Engineer: The target is a c-type cytochrome from Thermaceae, possibly a single domain of it, and the site is a mostly helical patch with adjoining loops.

Target sequence: MARKAAPWLPTVLLLALALALGQGGPQAQPKAPSPQAQQLELGKQTYQKHCASCHDQGALVLVGKDPLNRLTRYRTAKGLFDYLTIAMPPTNPGGLKDEEYWALIAFILAENKILPPDVVVGQGNGAQIPIRPPGP

Starting nanobody, numbered sequentially along the chain: QVQLQESGGGLVQAGGSLRLSCAASGSSSNINVFGWYRQAPGKQRELVAVIAKTKTLSADSVKGRFTISRDNAKNTVYLQMDSLRPEDTAVYYCNAEQFGPTFEDYWGQGTQVTVSS

Here is the predicted structure of the unmutated complex.
């Protein structure tokens, strides 16, 4: 027994499915992360990979309670960059990419609530980004 | 514990030279970073120069005039200061950082450098 299917039934079903999909509610689109958010994510990942094992263990805390007393000696994001590239990490000083050091600095400043909004920290602006406590 | 003793400060005329020394004693093996910092009256303490194992960094204001060096056998850091200017007047502090199971950060008592015009 041959079953007869109308030749347009597959086409109508495809059109109806396409119309149903095309007339469904608007597809939610995730908002793209800002350039600062992208830098902060790199900074967080770099910190966890290369820094956290020492700096989260109570020796010299870079985020949280009172870390800014240590950091203000470098005066600016560029000052901190210059220090990190010769001294950190201790097992391979200066061994990270420059982009990773800038992202680390952005992350540390953000965690200490002194990173300006919408700033991507780098060689072009690092000397103008101060490291000092926020106001009371 | 590490103790730091600075020496070599004093009064000098502009254009002159001084050499600061800082000897580390106590549990002072494996000092990873030596540094010199300075504090002028009414200003924050600022980085002048640091030396890790072999790499050095100097503040832009002193590049070409100041040279940091270290003698690991003596656990001593030096700052050669040439072409001194009145704005170099400050208390100069030695700093040592020791990276071990804990991070240790030690400071000297400071030595006065005064540059007269």
């Amino acid at each position: 027994m041959a079953r007869k299917a109308a030749p347009w039934l597959p086409t109508v079903l495809l059109l109806a499915l396409a119309l149903a999909l095309g007339q469904g509610g608007p597809q939610a689109q995730p908002k793209a992360p800002s350039p600062q958010a992208q830098q902060l994510e790199l900074g967080k990942q770099t910190y966890q990979k290369h820094c956290a094992s020492c700096h989260d263990q109570g020796a010299l805390v870079l985020v949280g309670k009172d870390p800014l007393n240590r950091l203000t000696r470098y005066r600016t994001a560029k000052g901190l960059f210059d220090y990190l590239t010769i001294a950190m990490p201790p097992t391979n000083p200066g061994g990270l990419k420059d982009e990773e050091y800038w992202a680390l600095i952005a992350f540390i400043l953000a965690e200490n609530k002194i990173l300006p909004p919408d700033v991507v920290v780098g060689q072009g602006n690092g000397a103008q980004i101060p490291i000092r406590p926020p106001g009371p | 514990q590490v103790q730091l003793q600075e020496s070599g400060g004093g009064l000098v005329q502009a254009g002159g030279s001084l050499r600061l020394s800082c000897a580390a004693s106590g549990s002072s093996s494996n000092i990873n970073v030596f540094g010199w910092y300075r504090q002028a009256p009414g200003k924050q303490r600022e980085l002048v120069a640091v030396i890790a194992k072999t790499k050095t960094l100097s503040a832009d204001s002193v590049k070409g005039r100041f040279t940091i060096s270290r003698d690991n056998a003596k656990n001593t850091v030096y700052l050669q200061m040439d072409s001194l200017r009145p704005e170099d007047t400050a208390v100069y502090y030695c700093n040592a950082e020791q990276f071990g199971p804990t991070f240790e950060d030690y400071w000297g008592q400071g030595t006065q450098v005064t540059v007269s015009s």

How does the binder sit there?

Analyst: Its CDR2 lies against the target's Asp82 and Ile86, while CDR3 reaches Leu60, Arg70, Arg73, Tyr83 and Pro90. Every structure and outcome here is computed, not measured.

Engineer: The first mutant changes CDR2, taking lysine 55 to leucine and leucine 57 to isoleucine.

Analyst: It scores below the start, which remains the working design. Both new side chains touch the target's Ile86, and Ile57 keeps the Asp82 contact. Losing a positive charge near that acid may be the cost.

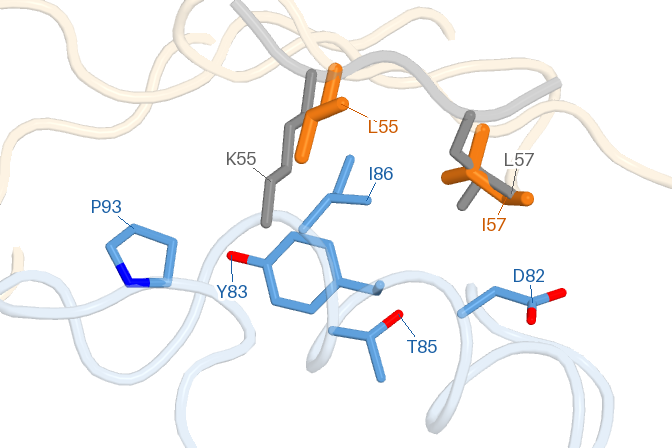
Lysine 55 to leucine and leucine 57 to isoleucine near target Asp82 and Ile86, with old side chains gray, new ones orange and target residues blue. These views use one predicted model apiece and draw its polar contacts as dashes; a bond that most other predictions lack is treated as absent in the text.

Engineer: What about glutamate 97 to isoleucine and phenylalanine 103 to tryptophan, in CDR3?

Analyst: The predicted effect is negative. Trp103 reaches the target's Cys54, Met88 and Pro90, but Ile97 cannot make the glutamate's salt bridge to target Arg73 or its hydrogen bond to Tyr83.

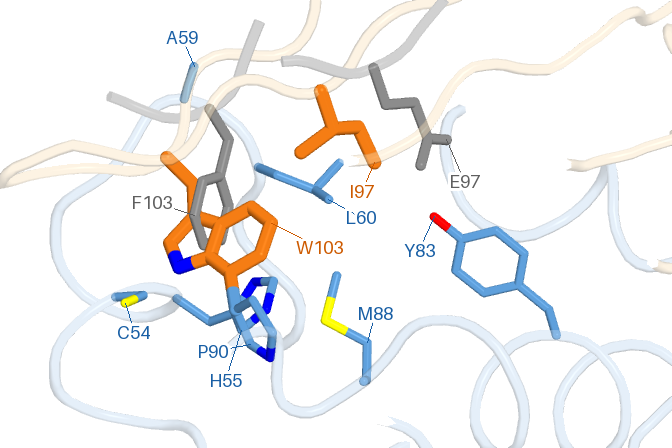
Glutamate 97 to isoleucine and phenylalanine 103 to tryptophan, with target Leu60, Tyr83 and Met88.

Engineer: And asparagine 32 to histidine in CDR1, with aspartate 105 to glutamate in CDR3?

Analyst: This pair is predicted to stabilize the complex and becomes the working design. Where asparagine had no steady partner, His32 hydrogen-bonds to the target's Ala87 backbone and rests against Pro90. Glu105 keeps the bridge to target Arg73 and trades Arg70 for Leu60, while the binder's Glu97 loses its bridge. Either substitution could carry the gain.

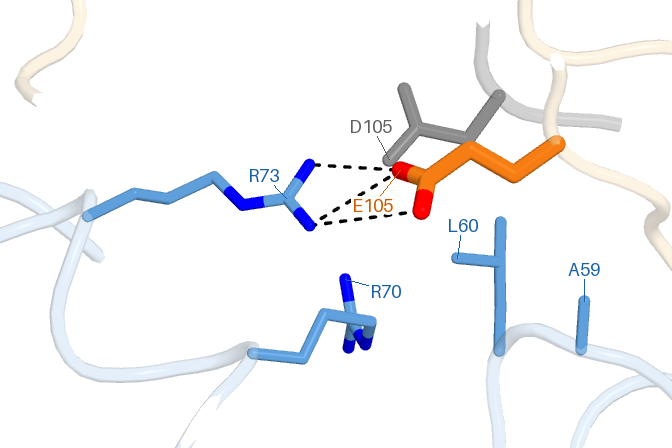
Aspartate 105 to glutamate, with target Leu60, Arg70 and Arg73.

Engineer: What does phenylalanine 103 to tryptophan do alone?

Analyst: It scores about level, so phenylalanine stays. Tryptophan keeps the target's Leu60, Met88 and Pro90 but gives up Cys54, His55 and a backbone hydrogen bond to Ala59. That tolerance suggests Ile97 caused the earlier loss, though the background differs.

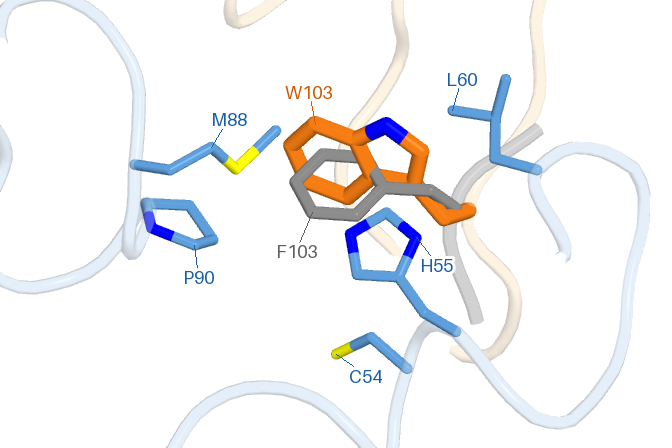
Phenylalanine 103 to tryptophan, with target Leu60, Met88 and Pro90.

Engineer: Take valine 50 to leucine and leucine 57 to phenylalanine, in CDR2.

Analyst: That mutant is less likely to bind, by the model. Leu50 meets the target's Tyr83 and Ile86 just as valine does, while Phe57 loses Tyr83. Some CDR3 contacts also go, so the added bulk may shift the binder.

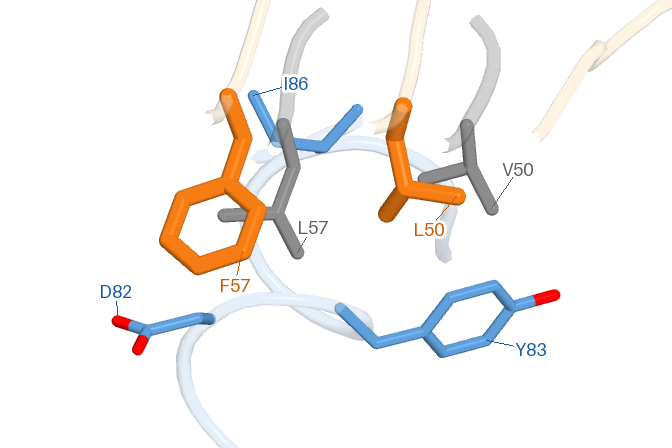
Valine 50 to leucine and leucine 57 to phenylalanine, with target Asp82, Tyr83 and Ile86.

Engineer: How about lysine 53 to leucine in CDR2 and glycine 100 to leucine in CDR3?

Analyst: They are predicted to destabilize the complex. Leu53 loses lysine's faint contact with target Pro90, and Leu100 only grazes Cys54. The binder's His32 also lets go of Ala87 and Pro90, a plausible cause.

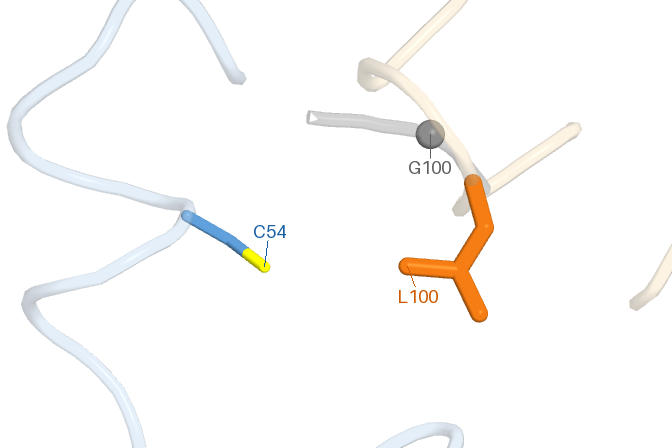
Glycine 100 to leucine, with target Cys54.

Engineer: And glycine 100 to tyrosine with phenylalanine 103 to tyrosine?

Analyst: The pair scores below the working design. Tyr100 gains the target's Pro90, but Tyr103 retains only Leu60, and the binder's His32 again loses its contacts. A large residue at 100 may displace it.

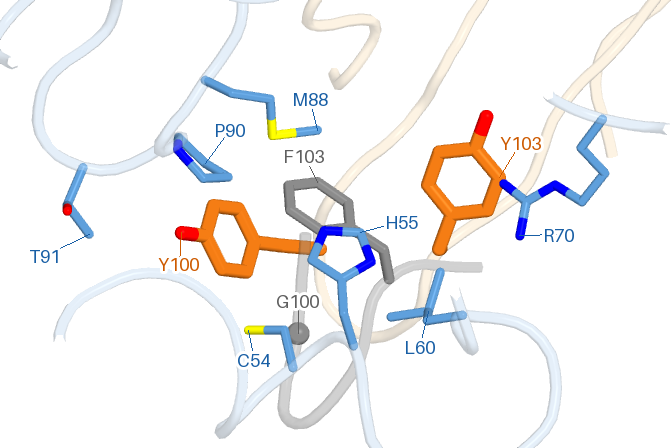
Glycine 100 and phenylalanine 103 to tyrosine, with target Leu60 and Pro90.

Engineer: What about lysine 55 to arginine and leucine 57 to lysine?

Analyst: The predicted effect is positive, and both carry forward. Arg55 adds a hydrogen bond to the target's Thr85 backbone. Lys57 gives up Tyr83 but forms a salt bridge with Asp82 and a hydrogen bond to Thr85. Both still touch Ile86, so long stems with charged tips seem to suit this hydrophobic spot with its polar rim. The binder's Asp60 also pairs with target Lys78, though it sits near the like-charged Asp82.

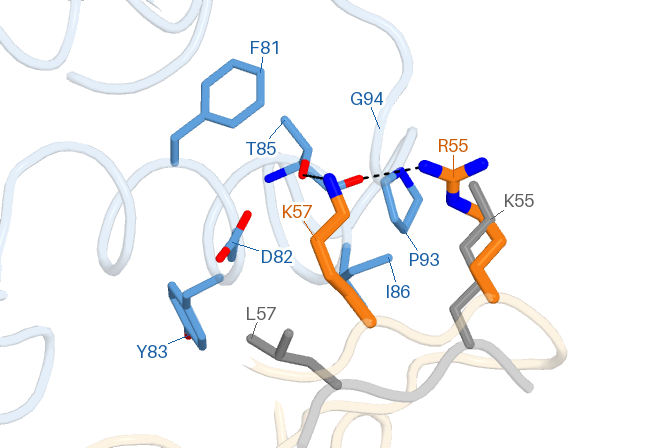
Lysine 55 to arginine and leucine 57 to lysine, with target Asp82, Thr85 and Ile86.

Engineer: Staying in CDR2, isoleucine 51 to tyrosine?

Analyst: The predicted effect is neutral, and it is not kept. Either residue only skims the target's Ile86, so the ring has little to work with.

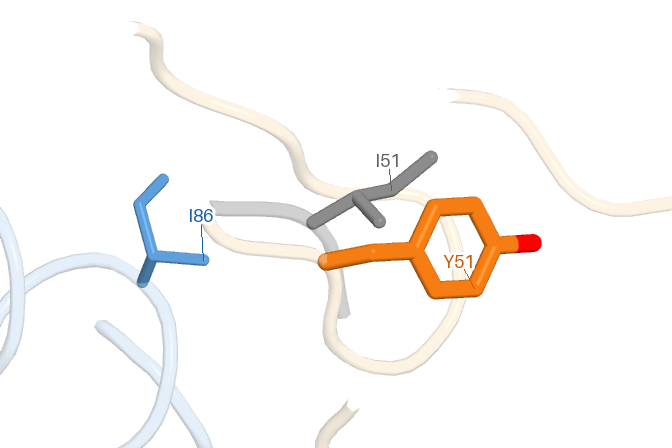
Isoleucine 51 to tyrosine, with target Ile86.

Engineer: In CDR3, phenylalanine 99 to tyrosine?

Analyst: It scores about the same, so phenylalanine remains. The ring leaves the target's Met88 but still lies against Pro90, and the hydroxyl finds no partner.

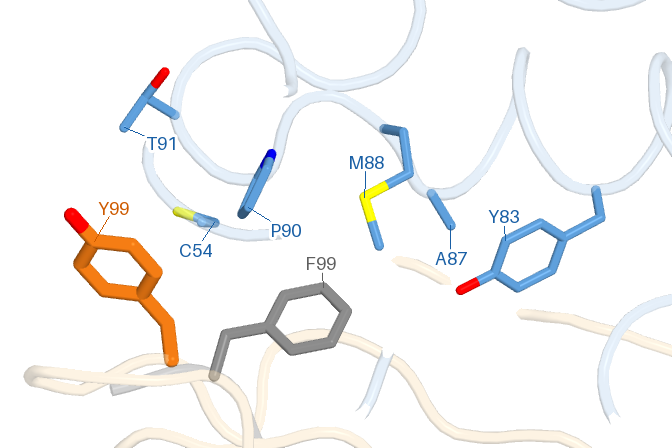
Phenylalanine 99 to tyrosine, with target Met88 and Pro90.

Engineer: What happens with serine 58 to tryptophan, in CDR2?

Analyst: The mutant is far less likely to bind, by the model. Tryptophan, like serine, hardly reaches the target's Asp82. However, the binder's Lys57 loses its bonds to Asp82 and Thr85, and Arg55 leaves Ile86. The bulky ring probably disturbs its neighbours.

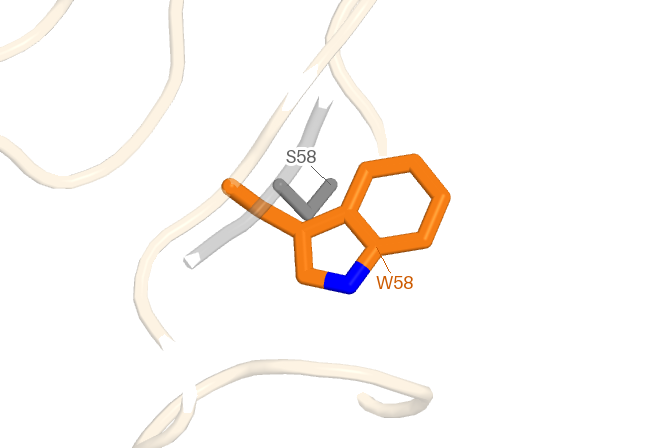
Serine 58 to tryptophan, with no target residue close enough to draw.

Engineer: And threonine 56 to serine, in the same loop?

Analyst: It scores above the working design and replaces it. Both residues merely brush the target's Ile86, so the contacts do not explain the gain.

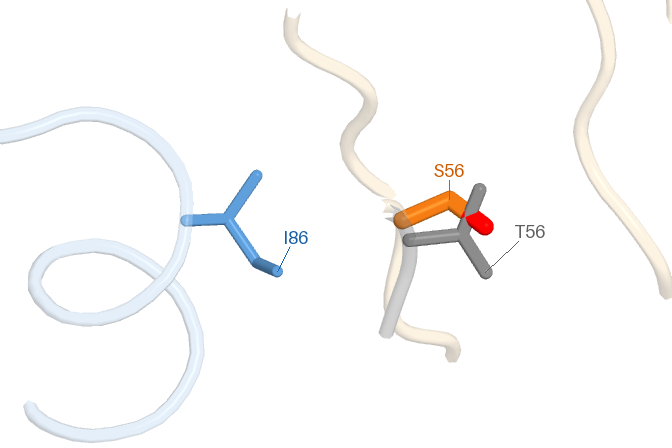
Threonine 56 to serine, with target Ile86.

Engineer: Consider arginine 55 to tyrosine, with asparagine 95 to threonine in CDR3.

Analyst: The predicted effect is strongly negative. Tyr55 loses the hydrogen bond to target Thr85 and most of the Ile86 contact. Position 95 has no steady partner either way, so I suspect the tyrosine, though an internal effect of Thr95 is possible.

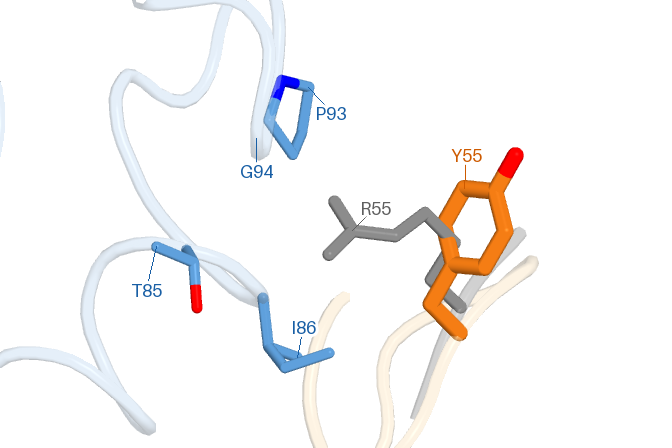
Arginine 55 to tyrosine, with target Thr85 and Ile86.

Engineer: What about glycine 100 to threonine with phenylalanine 103 to tryptophan?

Analyst: Predicted stability is about unchanged, and neither is kept. Thr100, like glycine, makes no lasting contact, and Trp103 keeps the target's Leu60 but drops Arg70. The binder's His32 holds on, consistent with a smaller residue fitting at 100.

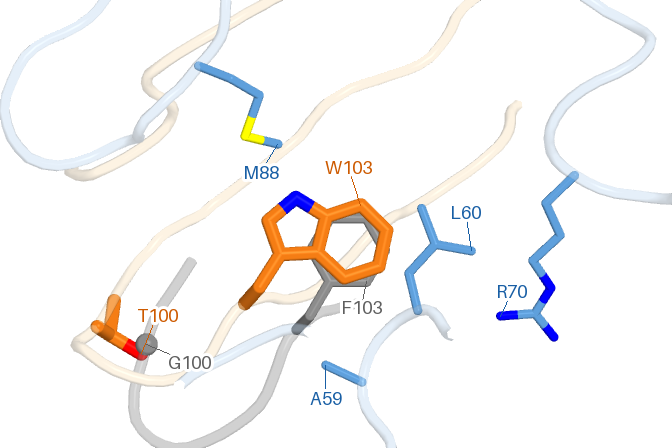
Glycine 100 to threonine and phenylalanine 103 to tryptophan, with target Leu60 and Arg70.

Engineer: And isoleucine 51 to asparagine with phenylalanine 99 to tryptophan?

Analyst: The mutant is about as likely to bind, by the model, so the working design stands. Asn51 stays at the fringe of target Ile86, and Trp99 covers Pro90 as the other aromatics do.

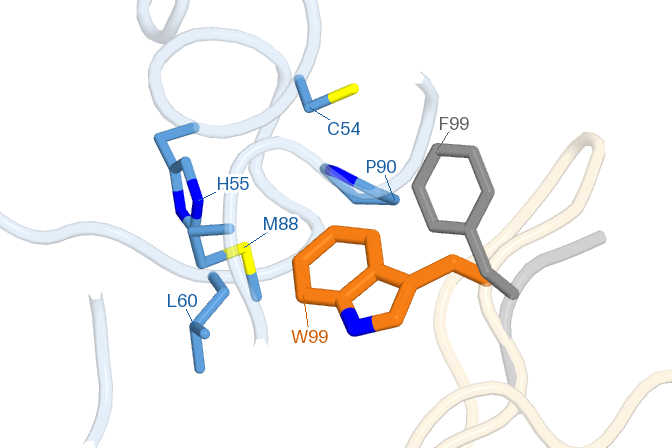
Phenylalanine 99 to tryptophan, with target Met88 and Pro90.

Engineer: How about valine 50 to tryptophan and arginine 55 to leucine?

Analyst: Together they are predicted to destabilize the complex greatly. Trp50 keeps valine's partners and adds a hydrogen bond to the target's Asp82 backbone, while Leu55 keeps Ile86 but cannot bond to Thr85. An added contact need not mean a better fit.

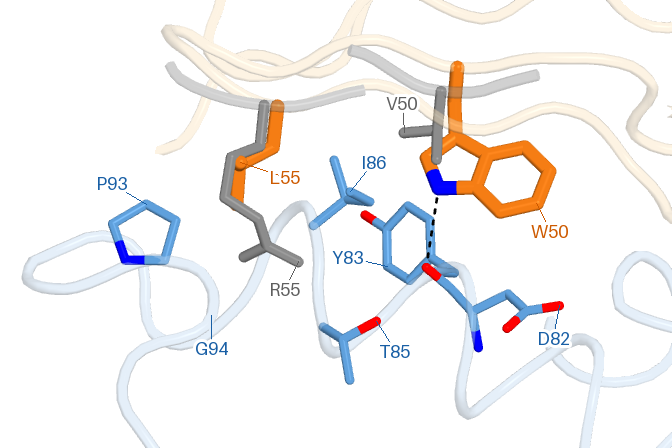
Valine 50 to tryptophan and arginine 55 to leucine, with target Asp82, Thr85 and Ile86.

Engineer: And valine 50 to isoleucine, again with arginine 55 to leucine?

Analyst: It scores below the working design, though by less than the tryptophan version. Ile50 keeps the target's Tyr83 and Ile86, Leu55 again lacks the Thr85 bond, and the binder's Glu97 loses its bridge to Arg73. These two mutants differ only at 50, suggesting that tryptophan crowds that position.

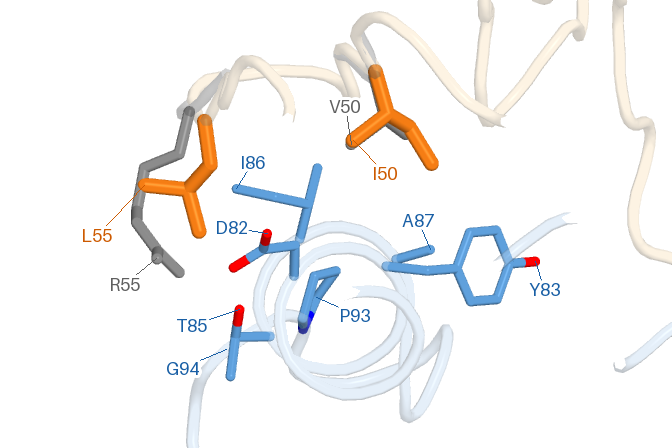
Valine 50 to isoleucine and arginine 55 to leucine, with target Tyr83, Thr85 and Ile86.

Engineer: Which design is best overall?

Analyst: The one carrying His32, Arg55, Ser56, Lys57 and Glu105. It scores far above the start, with a confidently predicted interface.

Final sequence: QVQLQESGGGLVQAGGSLRLSCAASGSSSNIHVFGWYRQAPGKQRELVAVIAKTRSKSADSVKGRFTISRDNAKNTVYLQMDSLRPEDTAVYYCNAEQFGPTFEEYWGQGTQVTVSS

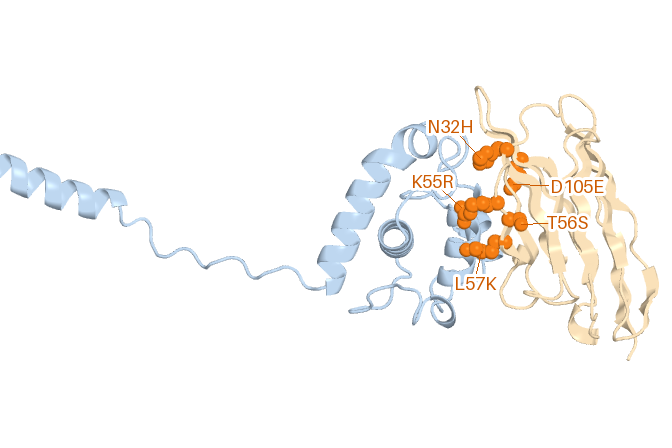
The final complex, with the target pale blue, the binder pale orange and side chains that differ from the start as orange spheres.

Engineer: What does this target want from a binder?

Analyst: The predictions favor long, positive side chains at binder positions 55 and 57, lying across the target's Ile86 and reaching Thr85 and Asp82, with compact Val50 nearby and serines at 56 and 58. They favor glutamates at 97 and 105 facing target Arg73, Tyr83 and Arg70, and histidine at 32 against the Ala87 backbone. Aromatic rings at 99 and 103 cover target Pro90 and Leu60, with no predicted gain from enlarging them.

They disfavor tryptophan at 50 or 58. Mutants with large residues at 100, or hydrophobic replacements at 55 or 97, also fare worse, though those substitutions always come paired with another, so their individual blame is an inference.